Target: Disease resistance N-terminal domain-containing protein, from Poaceae: MNIATGAMNTLLPKLGELLVGEYKLQKGVKGEIEELEEELTSMTTALRKVAAMPADQLDEQVKIWARDVRELSYDIEDAIDTFMLKGKGHTPAISFKGFIDRITGLFDKAKTNQQIHGVIKGITDQRCV
Starting binder, a minibinder: SDEEFEKLKKEAYKKYKKRMKKFMKKYEEYEKSEENGDDDDEEDDLDFEGIKLMFHSFIILILIMLISITKDPELREELIKMLKKNVNR

Folding the sequences together gives this model.
Amino acid sequence: MNIATGAMNTLLPKLGELLVGEYKLQKGVKGEIEELEEELTSMTTALRKVAAMPADQLDEQVKIWARDVRELSYDIEDAIDTFMLKGKGHTPAISFKGFIDRITGLFDKAKTNQQIHGVIKGITDQRCV
Amino acid sequence: SDEEFEKLKKEAYKKYKKRMKKFMKKYEEYEKSEENGDDDDEEDDLDFEGIKLMFHSFIILILIMLISITKDPELREELIKMLKKNVNR
């Protein structure tokens, strides 16, 4: 959980930089960035509530998933940094493919519906023996 | 509720795949057009669309993870409500 919380703390300042920088942004785009910032703040608050819960033995899948979340945040940070550089006339292209491949894989894992929640329920039911 | 969460996960996955496929088509068309000419204004719009897609999918994925591991029933339902709001955007 600390890895995922760190990702949020990195991304919030990056959204703030976009708003302050006013890079080639149309009026509607600023509003959309503000909405993203609000959603990310709500997410960070929720993440802190979950992280404050006693972390027993997290399933290994949850740990791998949290690491993959951090890698996604690096891809987002890089995209924002590159976007801001384009406003200054020197542009490498933003790479979306790596992020898309990674997050698609994570949605596929979530589709199999992680045994994380099912394992917790199964443990609760074992008292009958 | 677990039934609501499962429904939202399937809906989120379907919407993500649709948006991603549409974005990648636009991006491929832009790359072919760039070979033939200048499209600076179009590139900026497409780049921002991609960044919005990255954030939106990232937020939804984190919500799915948090709901899956949260033991507190009240927090879990709050997270499910947040997921529903974000999936419907």

Every gain, loss or absence of change described here is a computed estimate, as are the structures themselves; nothing has been measured.

Trial 1: what happens when three methionines change at once, M24A, M54G and M65L? M24, in the binder's first helix, touches the target's I100. M54, in the second helix, sits among the target's D75, I76, A79, F96 and F99. M65, further along that helix, meets the target's W65.

Prediction: the swaps are predicted to weaken binding severely, and the baseline stays. The model no longer settles on a dependable placement, so there are no new contacts to read. A likely factor is lost greasy bulk, since alanine is small and glycine has no side chain, but the trial can't separate the three.

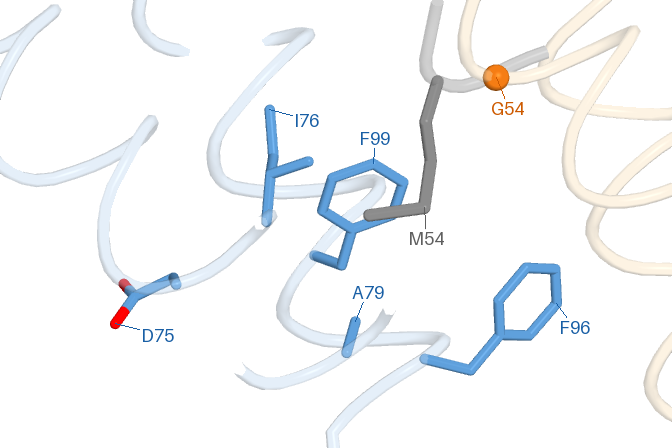
Close-up of M54G, with the old side chain gray, the new one orange, and the target's D75, I76, A79, F96 and F99 blue. In every panel, a dashed line is a polar contact in that particular model; the text follows the consensus of the predictions, so the two can differ.

Trial 2: can F23Q, I51L and F55L stand in for the originals? In the first helix, F23 touches the target's F96. In the second, I51 lies on the target's A79 and F83, while F55 reaches its L11, L15, L36, I76 and I80.

Prediction: the modelled interface neither improves nor deteriorates noticeably, so the baseline is kept. Q23 still touches F96, L51 shifts to I80, and L55 keeps L15, L36 and I76. The binder's E43 and D47 lose their salt bridges with the target's K86. Leucine probably serves at 51 and 55 because it is also greasy.

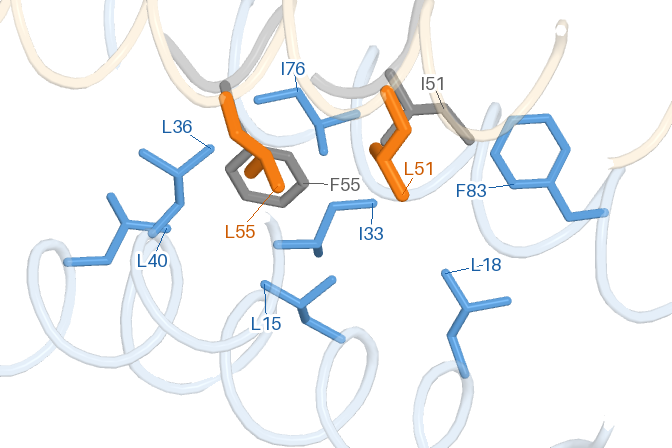
Close-up of F55L and I51L, with the target's L15, L18, I33, L36, L40, I76 and F83.

Trial 3: what do larger side chains do in K9W, L63Y and T70M? K9, early in the first helix, makes only slight contact with the target's A110 and Q114. L63, in the second helix, lies against the target's M43, and T70, in the loop after it, grazes V50.

Prediction: the modelled interaction is about as strong as before, and the baseline stands. W9 now covers the target's A110 and K111, Y63 adds a hydrogen bond to the backbone of M43, and M70 settles on V50. Elsewhere, the binder's F55 loses L11 and I62 loses M8, which may offset those gains.

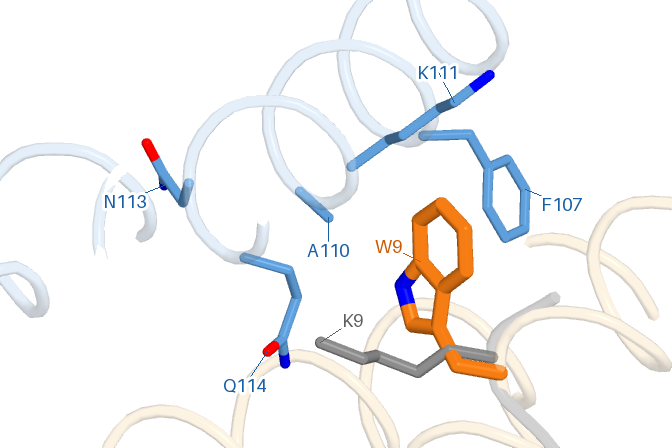
Close-up of K9W, with the target's F107, A110, K111, N113 and Q114.

Trial 4: how does the design take M54Q, L63K and L75F? M54 occupies the greasy patch described in trial 1, and L63 touches the target's M43. L75, in the third helix, rests on the target's K49 and V50.

Prediction: the predicted effect is strongly negative, and the baseline is unchanged. Again no trustworthy placement emerges. Glutamine and lysine bring polarity and charge to greasy surroundings, a plausible cause, though the swaps were never tested singly.

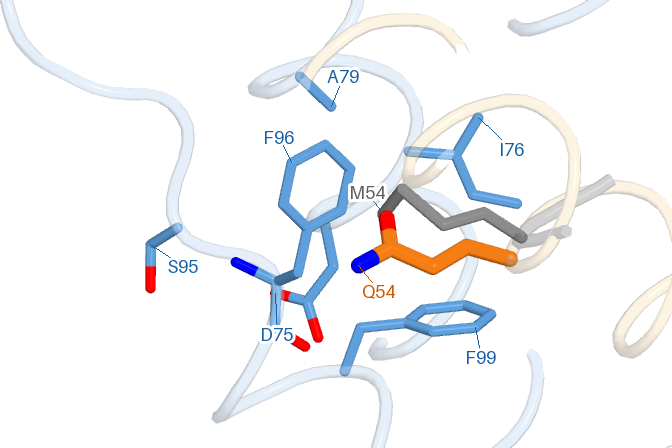
Close-up of M54Q, laid onto the earlier design's pose, with the target's D75, I76, A79, S95, F96 and F99.

Trial 5: does the charge matter at the binder's two ends, in K9Q and R89Q? K9 lightly touches the target's A110 and Q114, and R89, the last residue, brushes its E39.

Prediction: there is no meaningful change in modelled binding, so the baseline remains. Q9 still only grazes A110, while Q89 gains a hydrogen bond to E39. The binder's Y16 loses its hydrogen bonds to the target's I100 backbone and T104. With such light contacts at the start, a small effect is unsurprising.

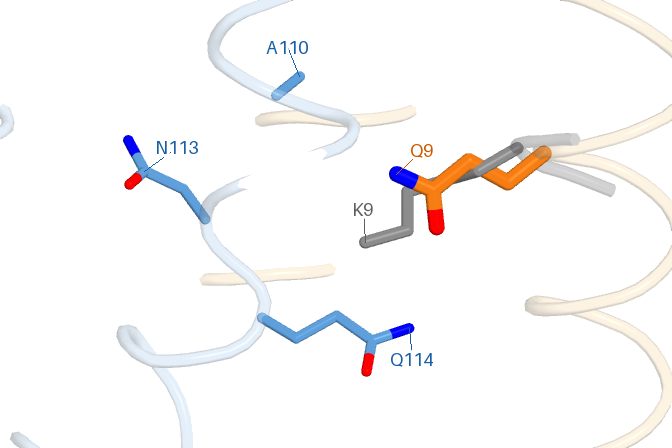
Close-up of K9Q, with the target's A110, N113 and Q114.

Trial 6: is there room for aromatic rings in M20W, K71W and L75Y? M20, in the first helix, touches the target's I100. K71, in the loop between the second and third helices, barely meets M53, and L75 lies on K49 and V50.

Prediction: the modelled interface deteriorates badly, and the baseline stays put. No reliable pose remains to supply new contacts. All three replacements are bulkier, so crowding is a reasonable suspicion, but which one matters is unknown.

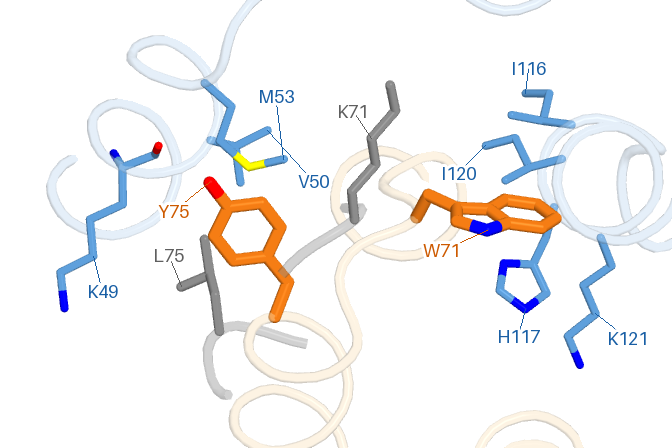
Close-up of L75Y and K71W, laid onto the earlier design's pose, with the target's K49, V50, M53, I116, H117, I120 and K121.

Trial 7: what follows from M24Q, D47E and K71L? M24 touches the target's I100, and K71 is near M53. D47, in the second helix, contacts the target's F83 and I94 and forms a salt bridge with K86.

Prediction: the modelled interaction gets much weaker, and the baseline is retained. The binder's position becomes uncertain, leaving no contacts to compare. D47E keeps its negative charge, whereas M24Q puts a polar group where a greasy one was; that makes M24Q a suspect, not a proven cause.

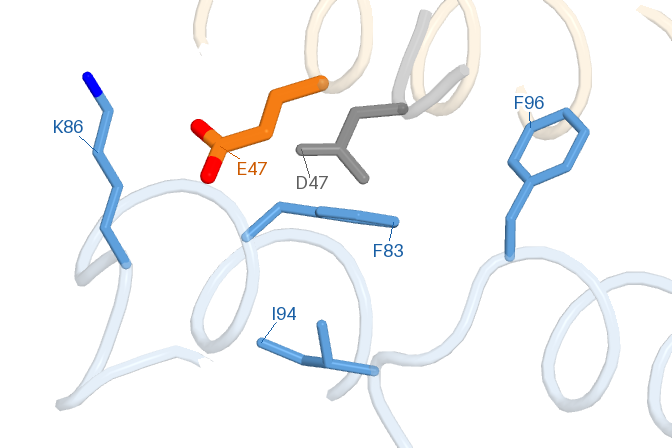
Close-up of D47E, with the target's F83, K86, I94 and F96.

Trial 8: how much do hydroxyl groups and shape count in Y16L, L61F and S68V? In the first helix, Y16 hydrogen-bonds to the target's T104 and I100 backbone and lies on I103, T104 and F107. In the second, L61 contacts the target's I103, L106 and F107, and S68 hydrogen-bonds to Q114.

Prediction: this trio is predicted to weaken binding by a wide margin; the baseline holds. The pose is lost, and new contacts with it. Y16L and S68V both remove a hydroxyl, but the combined trial does not show whether that is the reason.

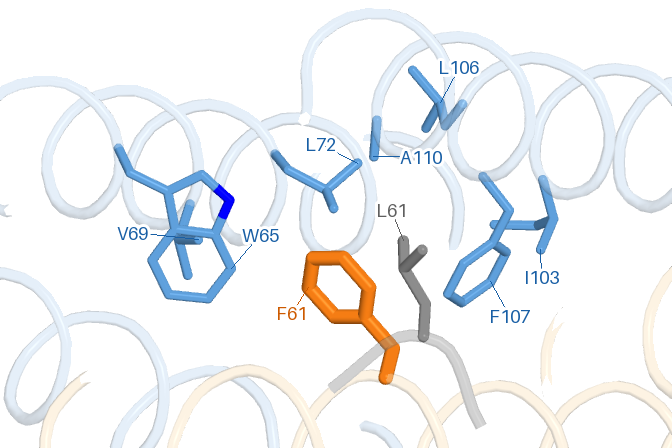
Close-up of L61F, with the target's W65, V69, L72, I103, L106, F107 and A110.

Trial 9: what does an added hydroxyl do in F48Y, alongside E6L and I64L? F48, in the second helix, lies on the target's V29 and I33. E6, near the binder's start, has no steady partner, and I64 only skims F107 and A110.

Prediction: the predicted effect is close to nil, so the baseline carries on. Y48 keeps V29, reaches F83 and hydrogen-bonds to the target's E32, while L64 settles on F107. The binder's K52 loses contact with E32 and L61 loses F107, so gains and losses may roughly cancel.

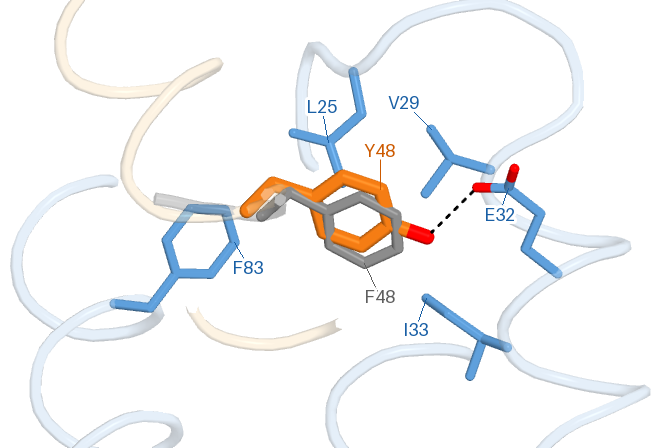
Close-up of F48Y, with the target's L25, V29, E32, I33 and F83.

Trial 10: what if one tyrosine leaves and another arrives, in Y13V, F55I and L61Y? Y13, in the first helix, touches the target's F107, D108 and K111 and hydrogen-bonds to D108. F55 contacts L11, L15, L36, I76 and I80, and L61 meets I103, L106 and F107.

Prediction: the modelled interface improves clearly, and all three swaps carry forward in a new baseline. V13 keeps F107 and K111, I55 keeps L36 and I76, and Y61 adds the target's L72 to its earlier partners. The binder's K17 gains a salt bridge with D108, although Y16 loses its hydrogen bonds. Tyrosine's larger, aromatic side chain may help at 61, but credit belongs to the set.

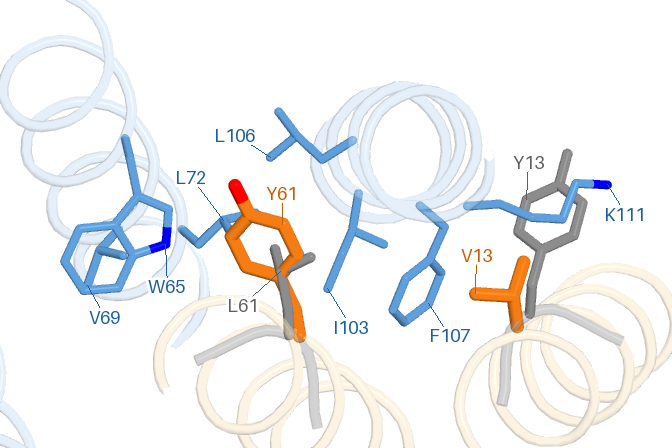
Close-up of L61Y and Y13V, with the target's W65, V69, L72, I103, L106, F107 and K111.

Trial 11: can phenylalanine replace a methionine in M65F, paired with N86V? In this baseline, M65 touches the target's W65 and I116, and N86, in the third helix, hydrogen-bonds to its E39.

Prediction: modelled binding holds level, and the baseline is not replaced. F65 lies on the target's Q61, V62 and W65. V86 has no steady contact, as expected of a side chain that cannot hydrogen-bond, yet its loss carries no visible cost here.

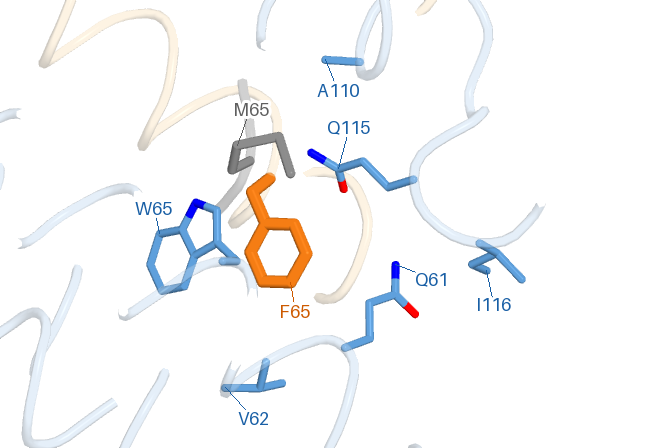
Close-up of M65F, with the target's Q61, V62, W65, A110, Q115 and I116.

Trial 12: do slimmer or less charged side chains suit the end of the second helix, in I69V and D72N? I69 touches the target's M1, V50, W65 and I116, and D72, in the following loop, lies on M53.

Prediction: the swaps make no real difference, and the baseline stays. V69 contacts the target's D59, V62 and W65, with a hydrogen bond between its own backbone and that of D59. N72 still covers M53. Valine remains greasy, which probably explains the tolerance.

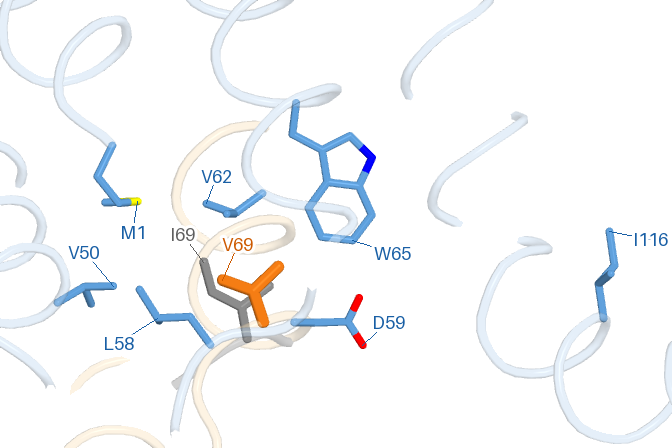
Close-up of I69V, with the target's M1, V50, L58, D59, V62, W65 and I116.

Trial 13: what do M20L and H56R do together? M20 touches the target's I100, I103 and F107 from the first helix, and H56 lies on L36 from the second.

Prediction: the pair is predicted to strengthen binding clearly, and both swaps enter the baseline. L20 keeps only I100, and R56 stays on L36. The binder's Y27 gains the target's T91, including a hydrogen bond to its backbone, but E43 loses K86 and I51 loses A79. These contacts don't plainly explain the gain, nor show which swap matters.

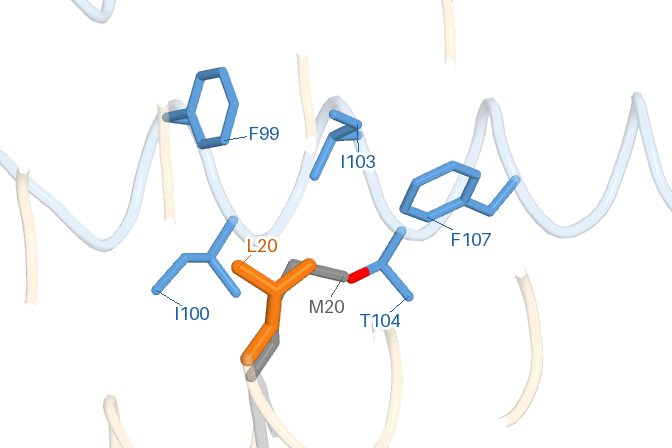
Close-up of M20L, with the target's F99, I100, I103, T104 and F107.

Trial 14: how do two longer acids and a smaller greasy residue fare in D41E, D47E and F58L? D41, in the loop before the second helix, has a salt bridge with the target's K24. D47 touches F83, pairs with K86 and hydrogen-bonds to T91. F58, mid-helix, is surrounded by the target's M8, L11, L40, V69, L72, S73, I76 and F99.

Prediction: the modelled interface comes out even, so the baseline persists. E41 loses its partner, E47 keeps its own, and L58 retains only L72, S73 and I76. E47's preserved negative charge fits its continued pairing with K86.

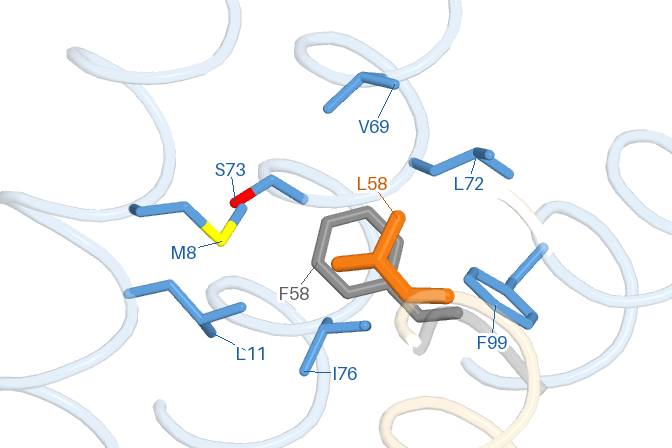
Close-up of F58L, with the target's M8, L11, V69, L72, S73, I76 and F99.

Trial 15: does M65F behave differently beside R89K? M65 now touches the target's W65 alone, and R89 forms a salt bridge with E35.

Prediction: the predicted effect is again negligible, and the baseline is kept. F65 covers the target's V62 and W65, while K89 makes no steady contact despite keeping its positive charge. The binder's Y61 loses I103 and L66 loses W65, which may balance the new contact.

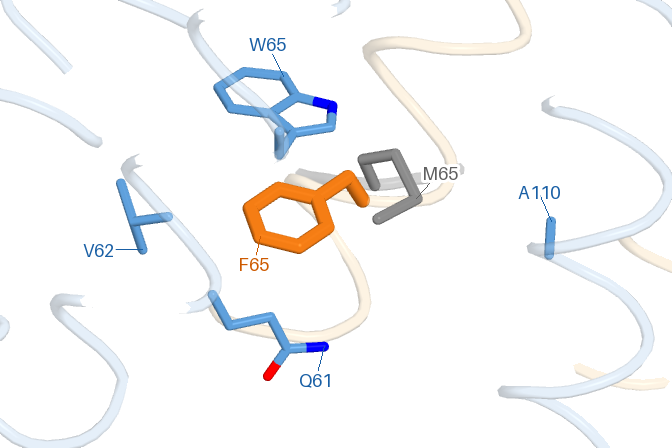
Close-up of M65F, with the target's Q61, V62, W65 and A110.

Trial 16: what if I51L, F58I and I69R come together in the second helix? I51 lies on the target's L18, I80 and F83, F58 fills the pocket described in trial 14, and I69 rests on V50.

Prediction: modelled binding is essentially unmoved, and the baseline stands. L51 keeps I80, and I58 keeps L72, S73 and I76. R69 contacts V62 and forms a salt bridge with the target's D59, a natural match of opposite charges that may offset lost greasy contact.

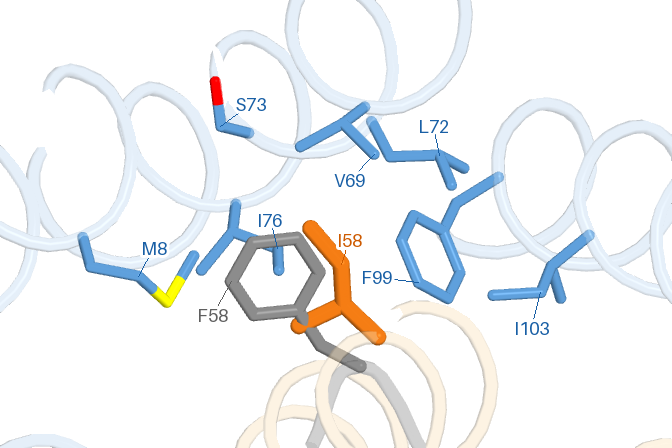
Close-up of F58I, with the target's M8, V69, L72, S73, I76, F99 and I103.

The overall best is the baseline from trial 13, carrying Y13V, M20L, F55I, H56R and L61Y. Its binding is predicted to be far stronger than the starting design's.

Final binder: SDEEFEKLKKEAVKKYKKRLKKFMKKYEEYEKSEENGDDDDEEDDLDFEGIKLMIRSFIIYILIMLISITKDPELREELIKMLKKNVNR

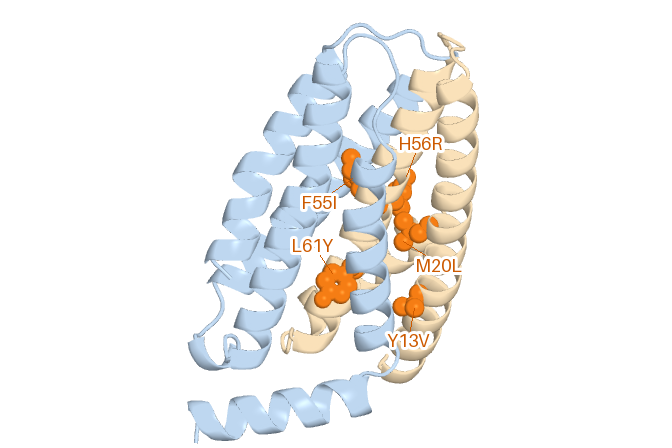
The whole final complex, with the target pale blue, the binder pale orange, and the side chains that differ from the start as orange spheres.

What does this target want from a binder? The predictions favor a greasy second helix, with M54, I55, F58 and Y61 set along the target's hydrophobic surface. M54 looks best left greasy and full-sized: both trials that changed it, to glycine or glutamine, collapsed, though always with other swaps. Position 58 is more forgiving, accepting leucine or isoleucine, and 65 accepts phenylalanine. At 61, tyrosine came with a gain and phenylalanine with a collapse, each in company.

On the first helix, the predictions favor greasy residues at 20 and 24, with leucine at 20 part of a successful pair. Tryptophan at 20, and alanine or glutamine at 24, appear only in failed trials. Around the rim, charge should oppose charge: an acid at 47 for the target's K86, and lysines at 17 and 52 for D108 and E32. The binder's ends, at 9 and 89, tolerate change. The main things to avoid are gaps or polar groups at 54 and, more tentatively, aromatic rings at 75, whose two trials both failed alongside other swaps.